A histidine near the end of a β-strand marks this site on bacterial fluoroacetyl-CoA thioesterase, offering a partner both backbone hydrogen bonds and a ring to lean against. Beside the strand lie a short helix and proline-rich loops.

The target sequence was: MVDFARYIPPDASAETQRRVSKAMSVNPPRRPGGEVLSTPALVLVMERTCVRACQRYLPPGFTTVGYHLDVRHLAPLRMGEVVRVRARLEALEGNKLTFQVEAFGPNGQKIGEGIHRRAIIPIKG

The starting design, a 64-residue minibinder, was: EDFLEDYKKDFVEFLKENEGVTDSDILSVEAKEKGDEYYLEFKFRDKNGNEVEIRVYFRKDILV

Predicted starting complex, target first:
Amino acid sequence: MVDFARYIPPDASAETQRRVSKAMSVNPPRRPGGEVLSTPALVLVMERTCVRACQRYLPPGFTTVGYHLDVRHLAPLRMGEVVRVRARLEALEGNKLTFQVEAFGPNGQKIGEGIHRRAIIPIKG
Amino acid sequence: EDFLEDYKKDFVEFLKENEGVTDSDILSVEAKEKGDEYYLEFKFRDKNGNEVEIRVYFRKDILV
């Protein structure tokens, strides 16, 4: 088995920023200007930020797949506002990565937080 | 209107579009209220045959 700890720093981290688009939004009150960041879109940005935190360190021929996500969506964020997502590596055990992930709005308001787990696997073919 | 069921449907469709999951790959979908939050749990088999679990807690007042 490859010793992935030789490649991936114990403090691996990343940050992304995304302006909330209409495609990333839901409008539950169904009123003009009611568009807010959807939970699925938040989850996707969180997952992608975790990939960004580790992808550049992987040895050639390897990638990761997500297998566990446990998040809380804590506050609304309007369409047009920016979500800032931060991921940090919390643990690497064998081929398994655990990330702590947080999302923030424009005034530092916490939009979401959670844990994401990924497995390092060989790229096939 | 059943807001939770509509949200569950939208979440499932979003994951199908982004994960390539078909209906036969979905192992379970659960949605319910827990205090001041909604709870969504989604389990599916990815394209590599791995079981994936997603749990999301969504505050009821997140909507403006």

Nothing here was measured: the structures were predicted, and every effect on binding was estimated from them.

The binder's third strand paired with the target strand running from Tyr67 to that histidine, His73. Its first helix lay across target Thr39, Pro40, Ala41 and Leu44, and its tail rested on nearby loops. Each step made one or two replacements in the incumbent, the best binder so far, and was compared with it.

Step 1 combined p.Tyr7Leu in the first helix with p.Arg55Asn in the pairing strand. Tyr7 had packed against and hydrogen-bonded to target Thr39, while Arg55 had formed a salt bridge with target Asp70. The model found binding about as likely as before, so the incumbent stayed. Leu7 made no steady contact, and Asn55 lost the bridge but kept the backbone bonds to target Leu69 and Val71. Strand pairing may have mattered more than either side chain.

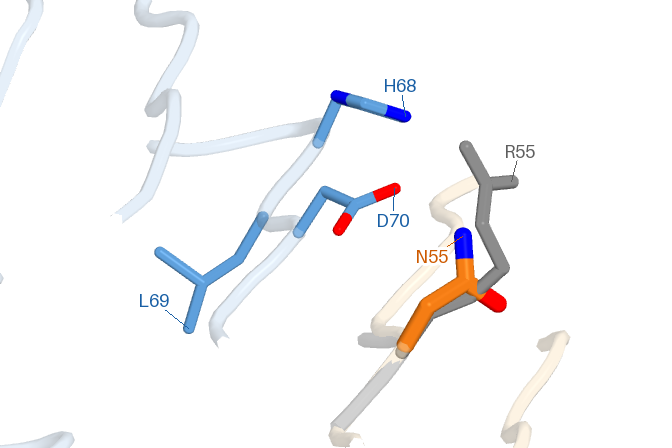
The p.Arg55Asn replacement near target His68, Leu69 and Asp70, with the old side chain gray, the new one orange and target residues blue. Each close-up shows one of several predicted models, with close polar atoms joined by dashes; the discussion ignores those that don't recur across predictions.

Step 2 paired p.Arg55Gln, at the same bridge, with p.Ile62His in the tail, where isoleucine had covered target His73, Leu74, Ala75 and Pro76. This variant was less likely to bind, by the model, and was dropped. No reliable placement emerged. A polar ring might suit that largely nonpolar patch poorly, though neither replacement was tested alone.

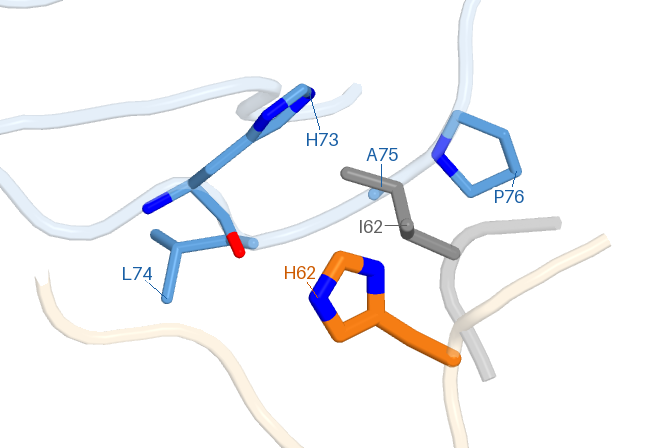
The p.Ile62His replacement beside target His73, Leu74, Ala75 and Pro76.

Step 3 introduced p.Phe11Val and p.Phe14Val in the first helix. The former ring had touched target Thr39 and Pro40, the latter Pro40, Ala41 and Leu44. The predicted likelihood of binding fell, and the pair was discarded. The complex could not be modelled with confidence, perhaps because valine reaches less far and favors helices less.

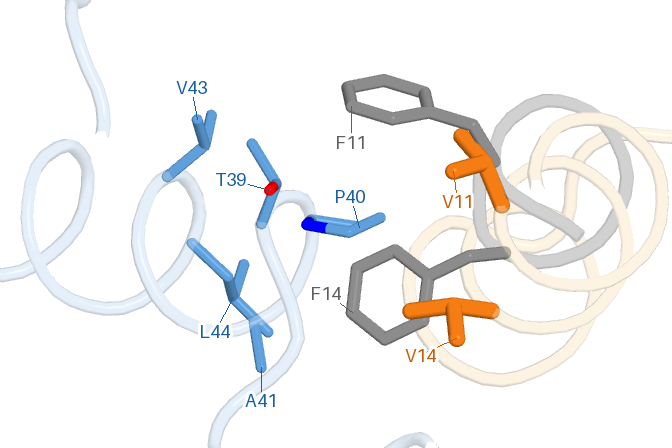
The p.Phe11Val and p.Phe14Val replacements facing target Thr39, Pro40, Ala41, Val43 and Leu44.

In step 4, p.Asn48Trp changed a loop residue that had grazed target Val65 and Ile121, and p.Arg55Lys changed the partner of target Asp70. Modelled chances of binding held level, and neither was kept. Trp48 packed against both nonpolar residues, but Lys55 formed no salt bridge, and binder Phe14 and Val56 lost contact with target Ala41 and Thr39, respectively. Gains and losses may have cancelled.

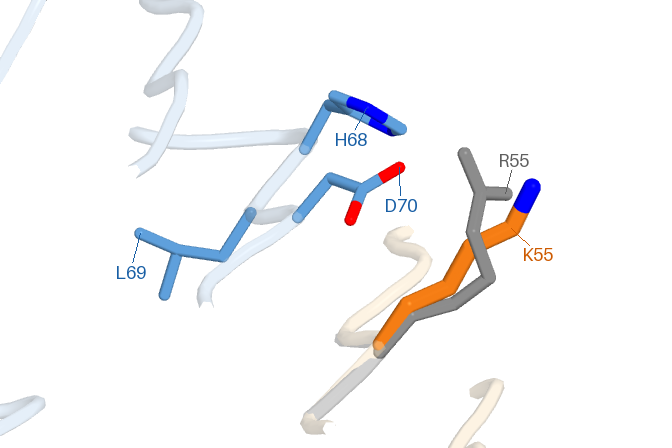
The p.Arg55Lys replacement near target His68, Leu69 and Asp70.

Step 5 altered the binder's ends with p.Glu1Leu and p.Val64Ala. Glu1 had no steady partner, and Val64 had only brushed target Pro29. Binding was no more or less likely in the model, leaving the incumbent in place. Neither new residue engaged the target, so little seemed to be at stake.

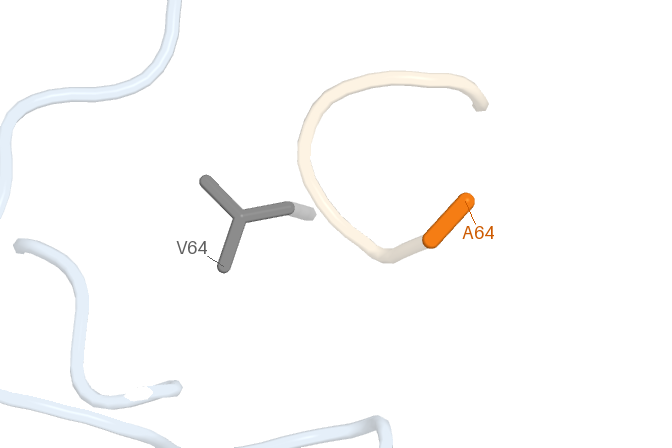
The p.Val64Ala replacement, with the old binder laid onto the new pose and no target residue close enough to draw.

Step 6 tried p.Tyr57Arg in the pairing strand, where tyrosine had lain against target Arg72 and bonded through its backbone to Val71 and His73. The prediction hardly moved, and tyrosine stayed. Arg57 kept those contacts but put like charges together, and binder Glu37 lost its salt bridge to Arg72. The intact backbone pairing probably made this tolerable.

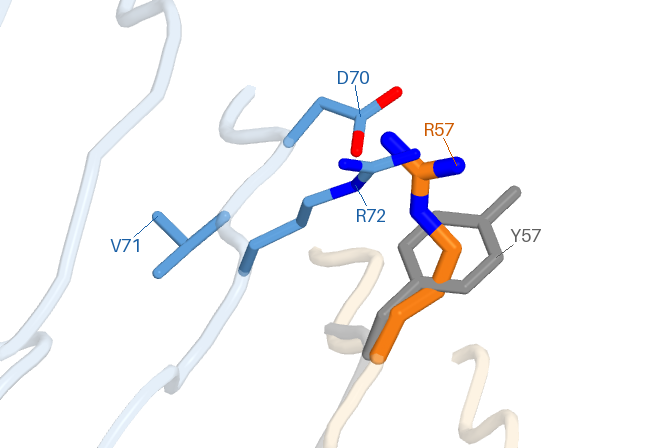
The p.Tyr57Arg replacement beside target Asp70, Val71 and Arg72.

Step 7 applied p.Tyr7Ile to the helix residue that hydrogen-bonded to target Thr39. By the model, the variant was about equally likely to bind, and it was not adopted. Ile7 had no steady partner, again suggesting that the tyrosine's bonds were dispensable in this design.

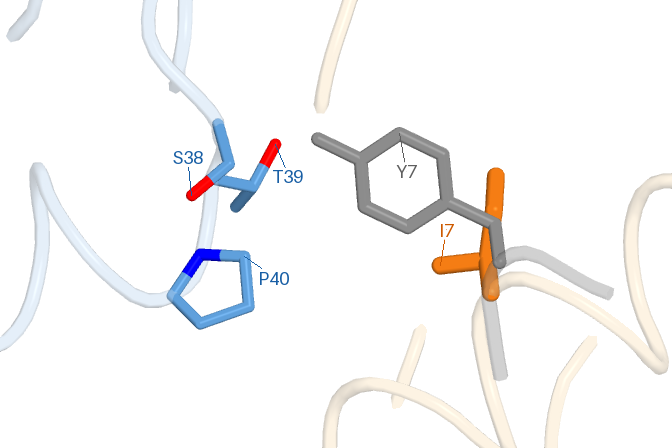
The p.Tyr7Ile replacement near target Ser38, Thr39 and Pro40.

Step 8 joined p.Asn48Ile, in the loop skimming target Val65 and Ile121, to p.Arg59Tyr, at a strand position touching target His73 and Leu74. Predicted prospects for binding were similar, and the incumbent remained. Ile48 only grazed Ile121. Tyr59 reproduced the backbone bond to His73 and the packing on Leu74, neither of which needs a charge.

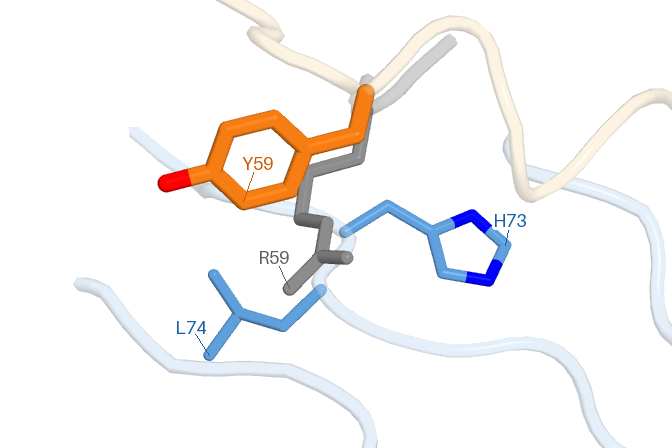
The p.Arg59Tyr replacement next to target His73 and Leu74.

Step 9 brought p.Glu53Val and p.Ile62Val. Glu53 had paired through its backbone with target Tyr67 and Leu69, and Ile62 had spanned target His73 to Pro76. The model saw no real change in the chance of binding, so both were set aside. Val53 preserved the pairing, while the shorter Val62 lost only Pro76, apparently retaining enough nonpolar cover.

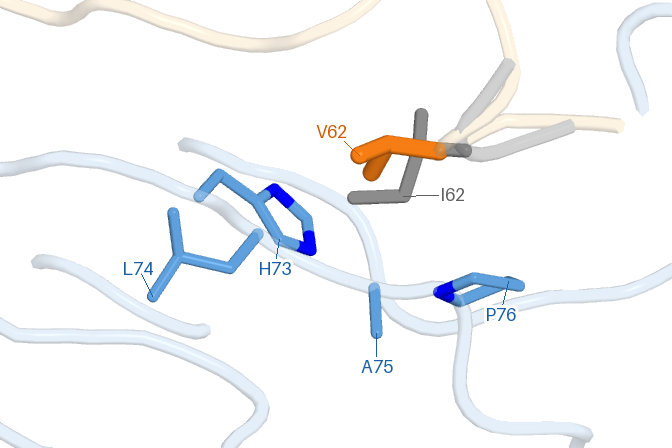
The p.Ile62Val replacement against target His73, Leu74, Ala75 and Pro76.

Step 10 made p.Val56Tyr and p.Phe58Tyr on one face of the pairing strand, where the old residues had met target Thr39 and His73, respectively. Binding became less likely in the model, and the variant was rejected. Its position on the target was uncertain. Added bulk or buried hydroxyl groups could have been responsible, at either position or both.

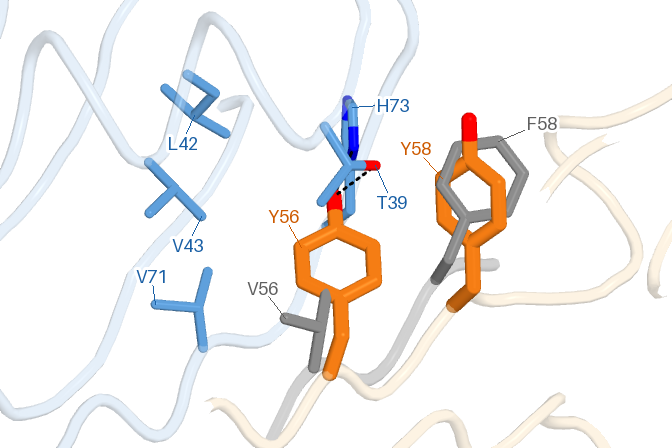
The p.Val56Tyr and p.Phe58Tyr replacements among target Thr39, Leu42, Val43, Val71 and His73.

Step 11 made p.Phe58Ile alone, exchanging the ring that had rested on target His73. The model rated this design far more likely to bind, and it became the incumbent. Ile58 touched target Thr39 as well as His73, although binder Phe14 lost target Ala41 and binder Val56 lost Thr39. A smaller, β-branched side chain, well suited to strands, plausibly fitted this space better.

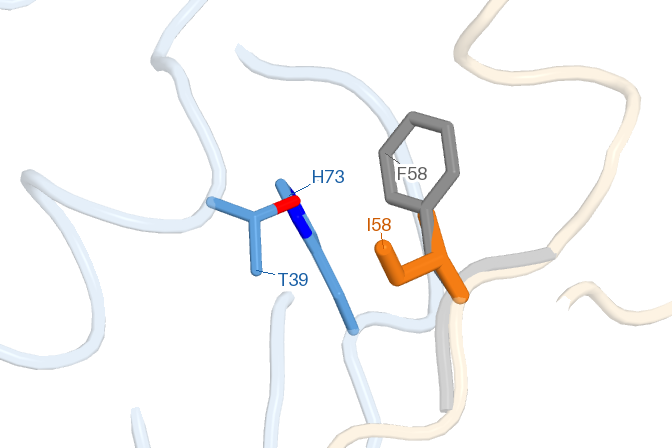
The p.Phe58Ile replacement between target Thr39 and His73.

Step 12 tested p.Tyr7Trp at the helix contact with target Thr39. The computed likelihood of binding stayed much the same, and tyrosine was retained. Trp7 packed on Thr39 and hydrogen-bonded to it, though no longer to its backbone. Binder Phe11 gained target Val43 while binder Ile58 lost Thr39, which looked like an even trade.

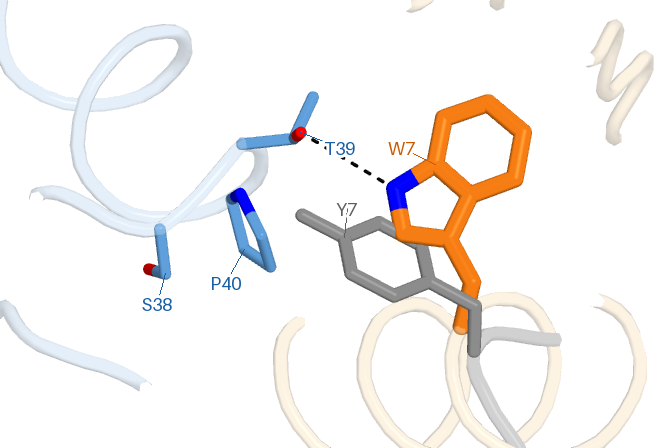
The p.Tyr7Trp replacement near target Ser38, Thr39 and Pro40.

Step 13 combined p.Ile58Val, at the contact with target Thr39 and His73, and p.Val64Gln, at a terminus then lacking any steady partner. The result was more likely to bind, by the model, and both replacements were carried forward. Val58 kept both contacts with less bulk, and Gln64 brushed target Pro29 and Arg31. Either a snugger fit or the tail's extra reach might have helped.

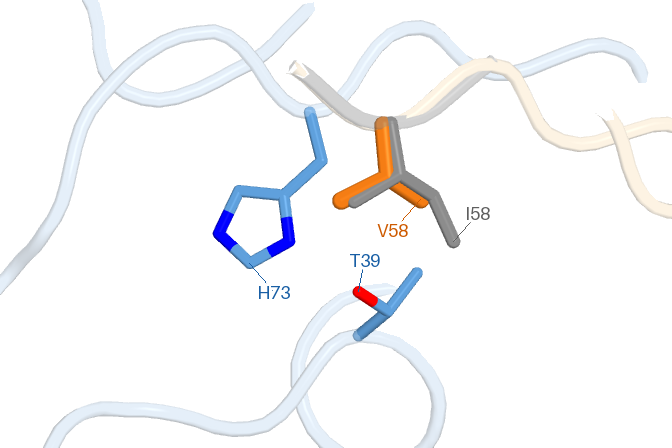
The p.Ile58Val replacement between target Thr39 and His73.

In step 14, p.Val56Ala shortened a strand residue that was again touching target Thr39, and p.Arg59Lys altered the one meeting target His73 and Leu74. The model judged binding roughly as likely, so the incumbent stood. Ala56 only skimmed target Thr39 and Val71, while Lys59 kept arginine's contacts. Valine's packing here appeared expendable.

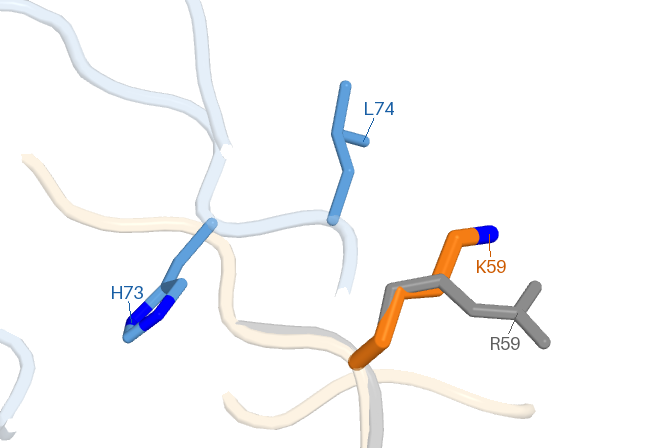
The p.Arg59Lys replacement next to target His73 and Leu74.

Step 15 placed p.Glu33Pro in the binder's first strand, at a position with no steady target contact. Predicted binding was essentially unaffected, and the replacement was not kept. Proline made no contact either, and any strain it put on the strand seemingly spared the interface.

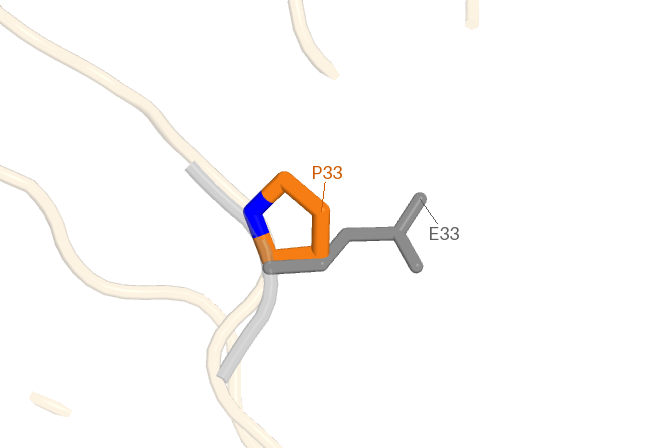
The p.Glu33Pro replacement, with no target residue near enough to draw.

Step 16 coupled p.Glu19Lys, at a helix position whose glutamate had sat near target Glu47, with p.Val56Ala, at the strand contact with target Thr39. Binding was far more likely by the model, and the pair entered the incumbent. Lys19 formed a salt bridge with Glu47, and Ala56 again made only glancing contacts. Binder Tyr7, Leu15 and Asn18 gained target Val26, Pro40 and Leu44, respectively.

Turning repulsion into attraction probably drew the helix closer. The neutral outcome with alanine in step 14 pointed toward lysine, but lysine was never tested alone, and the smaller Ala56 may have made room.

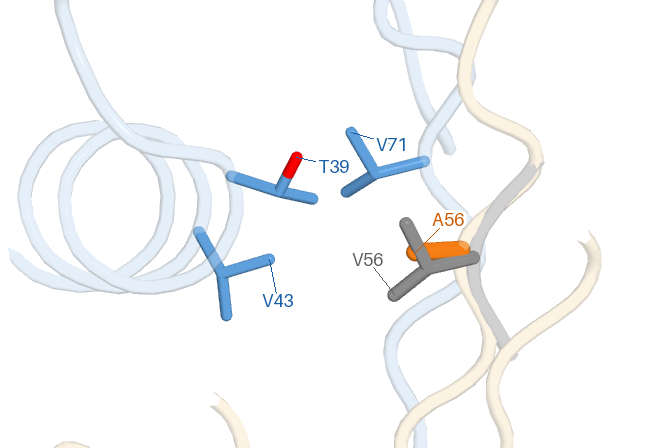
The p.Val56Ala replacement near target Thr39, Val43 and Val71.

Step 17 introduced p.Asp10Ala, at a helix position without a steady target partner, and p.Val58Ile, at the contact with target Thr39 and His73. The model made this variant far less likely to bind, and it was abandoned. Ala10 remained unengaged and Ile58 kept both contacts. Binder Tyr7 gained target Pro40, but Phe14, Leu15 and Asn18 lost target Ala41, Pro40 and Leu44, respectively. Isoleucine, though preferred to phenylalanine earlier, may have crowded the resettled helix, or losing the aspartate may have shifted it.

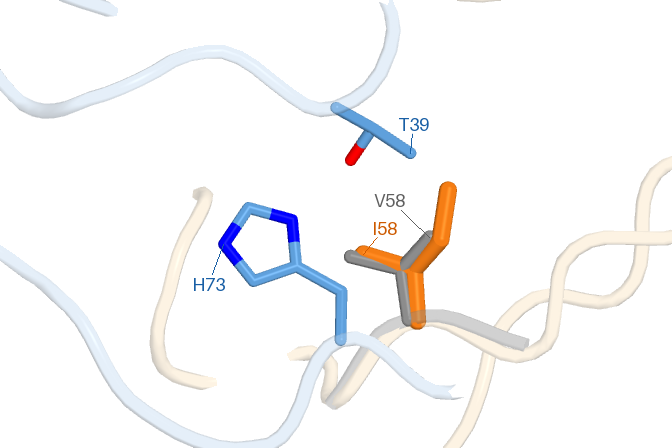
The p.Val58Ile replacement between target Thr39 and His73.

Step 18 put p.Asp10Ala together with p.Glu33Pro, changing helix and strand residues that had no steady hold on the target. Modelled chances of binding declined, and the incumbent was kept. Neither new residue made contact, yet binder Leu15 lost target Pro40 and binder Ile54 lost target Val43. Alanine's presence in both setbacks hinted at an indirect role for Asp10, which the contacts did not explain.

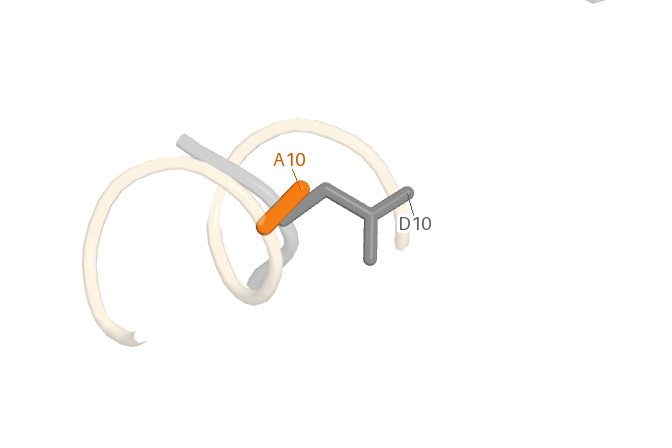
The p.Asp10Ala replacement, with no target residue close enough to show.

Step 19 tried p.Glu53Val, at the backbone pairing with target Tyr67 and Leu69, and p.Gln64Arg, at the terminus grazing target Pro29 and Arg31. The design was about as likely to bind in the model, and neither was adopted. Val53 kept the pairing and added target His68, binder Leu15 reached target Val43, and Arg64 remained a glancing contact. The additions were presumably too minor to matter.

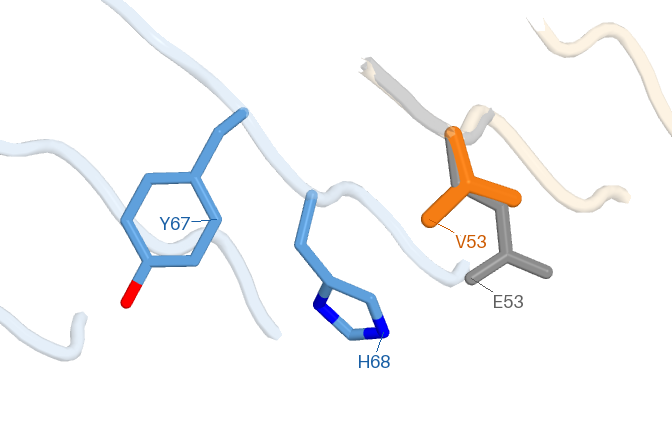
The p.Glu53Val replacement beside target Tyr67 and His68.

The best design was the one from step 16, carrying p.Glu19Lys, p.Val56Ala, p.Phe58Val and p.Val64Gln relative to the start. It had a confidently predicted interface and was far more likely to bind, by the model, than the starting design.

Its sequence was: EDFLEDYKKDFVEFLKENKGVTDSDILSVEAKEKGDEYYLEFKFRDKNGNEVEIRAYVRKDILQ

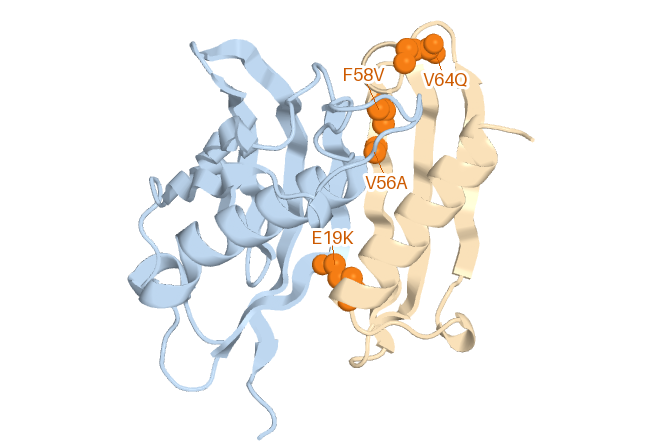
The whole final complex, with the target pale blue, the binder pale orange and side chains that differ from the start as orange spheres.

For this target, the predictions favored a binder strand paired with target Tyr67, Leu69, Val71 and His73 through the backbone of binder positions 53, 55, 57 and 59, whose side chains tolerated considerable variation. On the strand's other face they favored a compact, β-branched residue at 58, between target Thr39 and His73, and a small one at 56. Along the binder helix, the favored arrangement kept phenylalanines at 11 and 14 over target Pro40 and set a positive charge at 19 opposite target Glu47. In the tail, isoleucine or valine at 62 suited the patch around target Leu74.

The predictions argued against aromatic bulk at binder position 58 and, less surely because the replacements came in pairs, against tyrosine at 56, histidine at 62, an acid at 19, shrinking both helix phenylalanines or removing Asp10. Extra contacts at the rim did little on their own, and the largest predicted gains accompanied a better fit beside target His73 and a complementary charge facing target Glu47.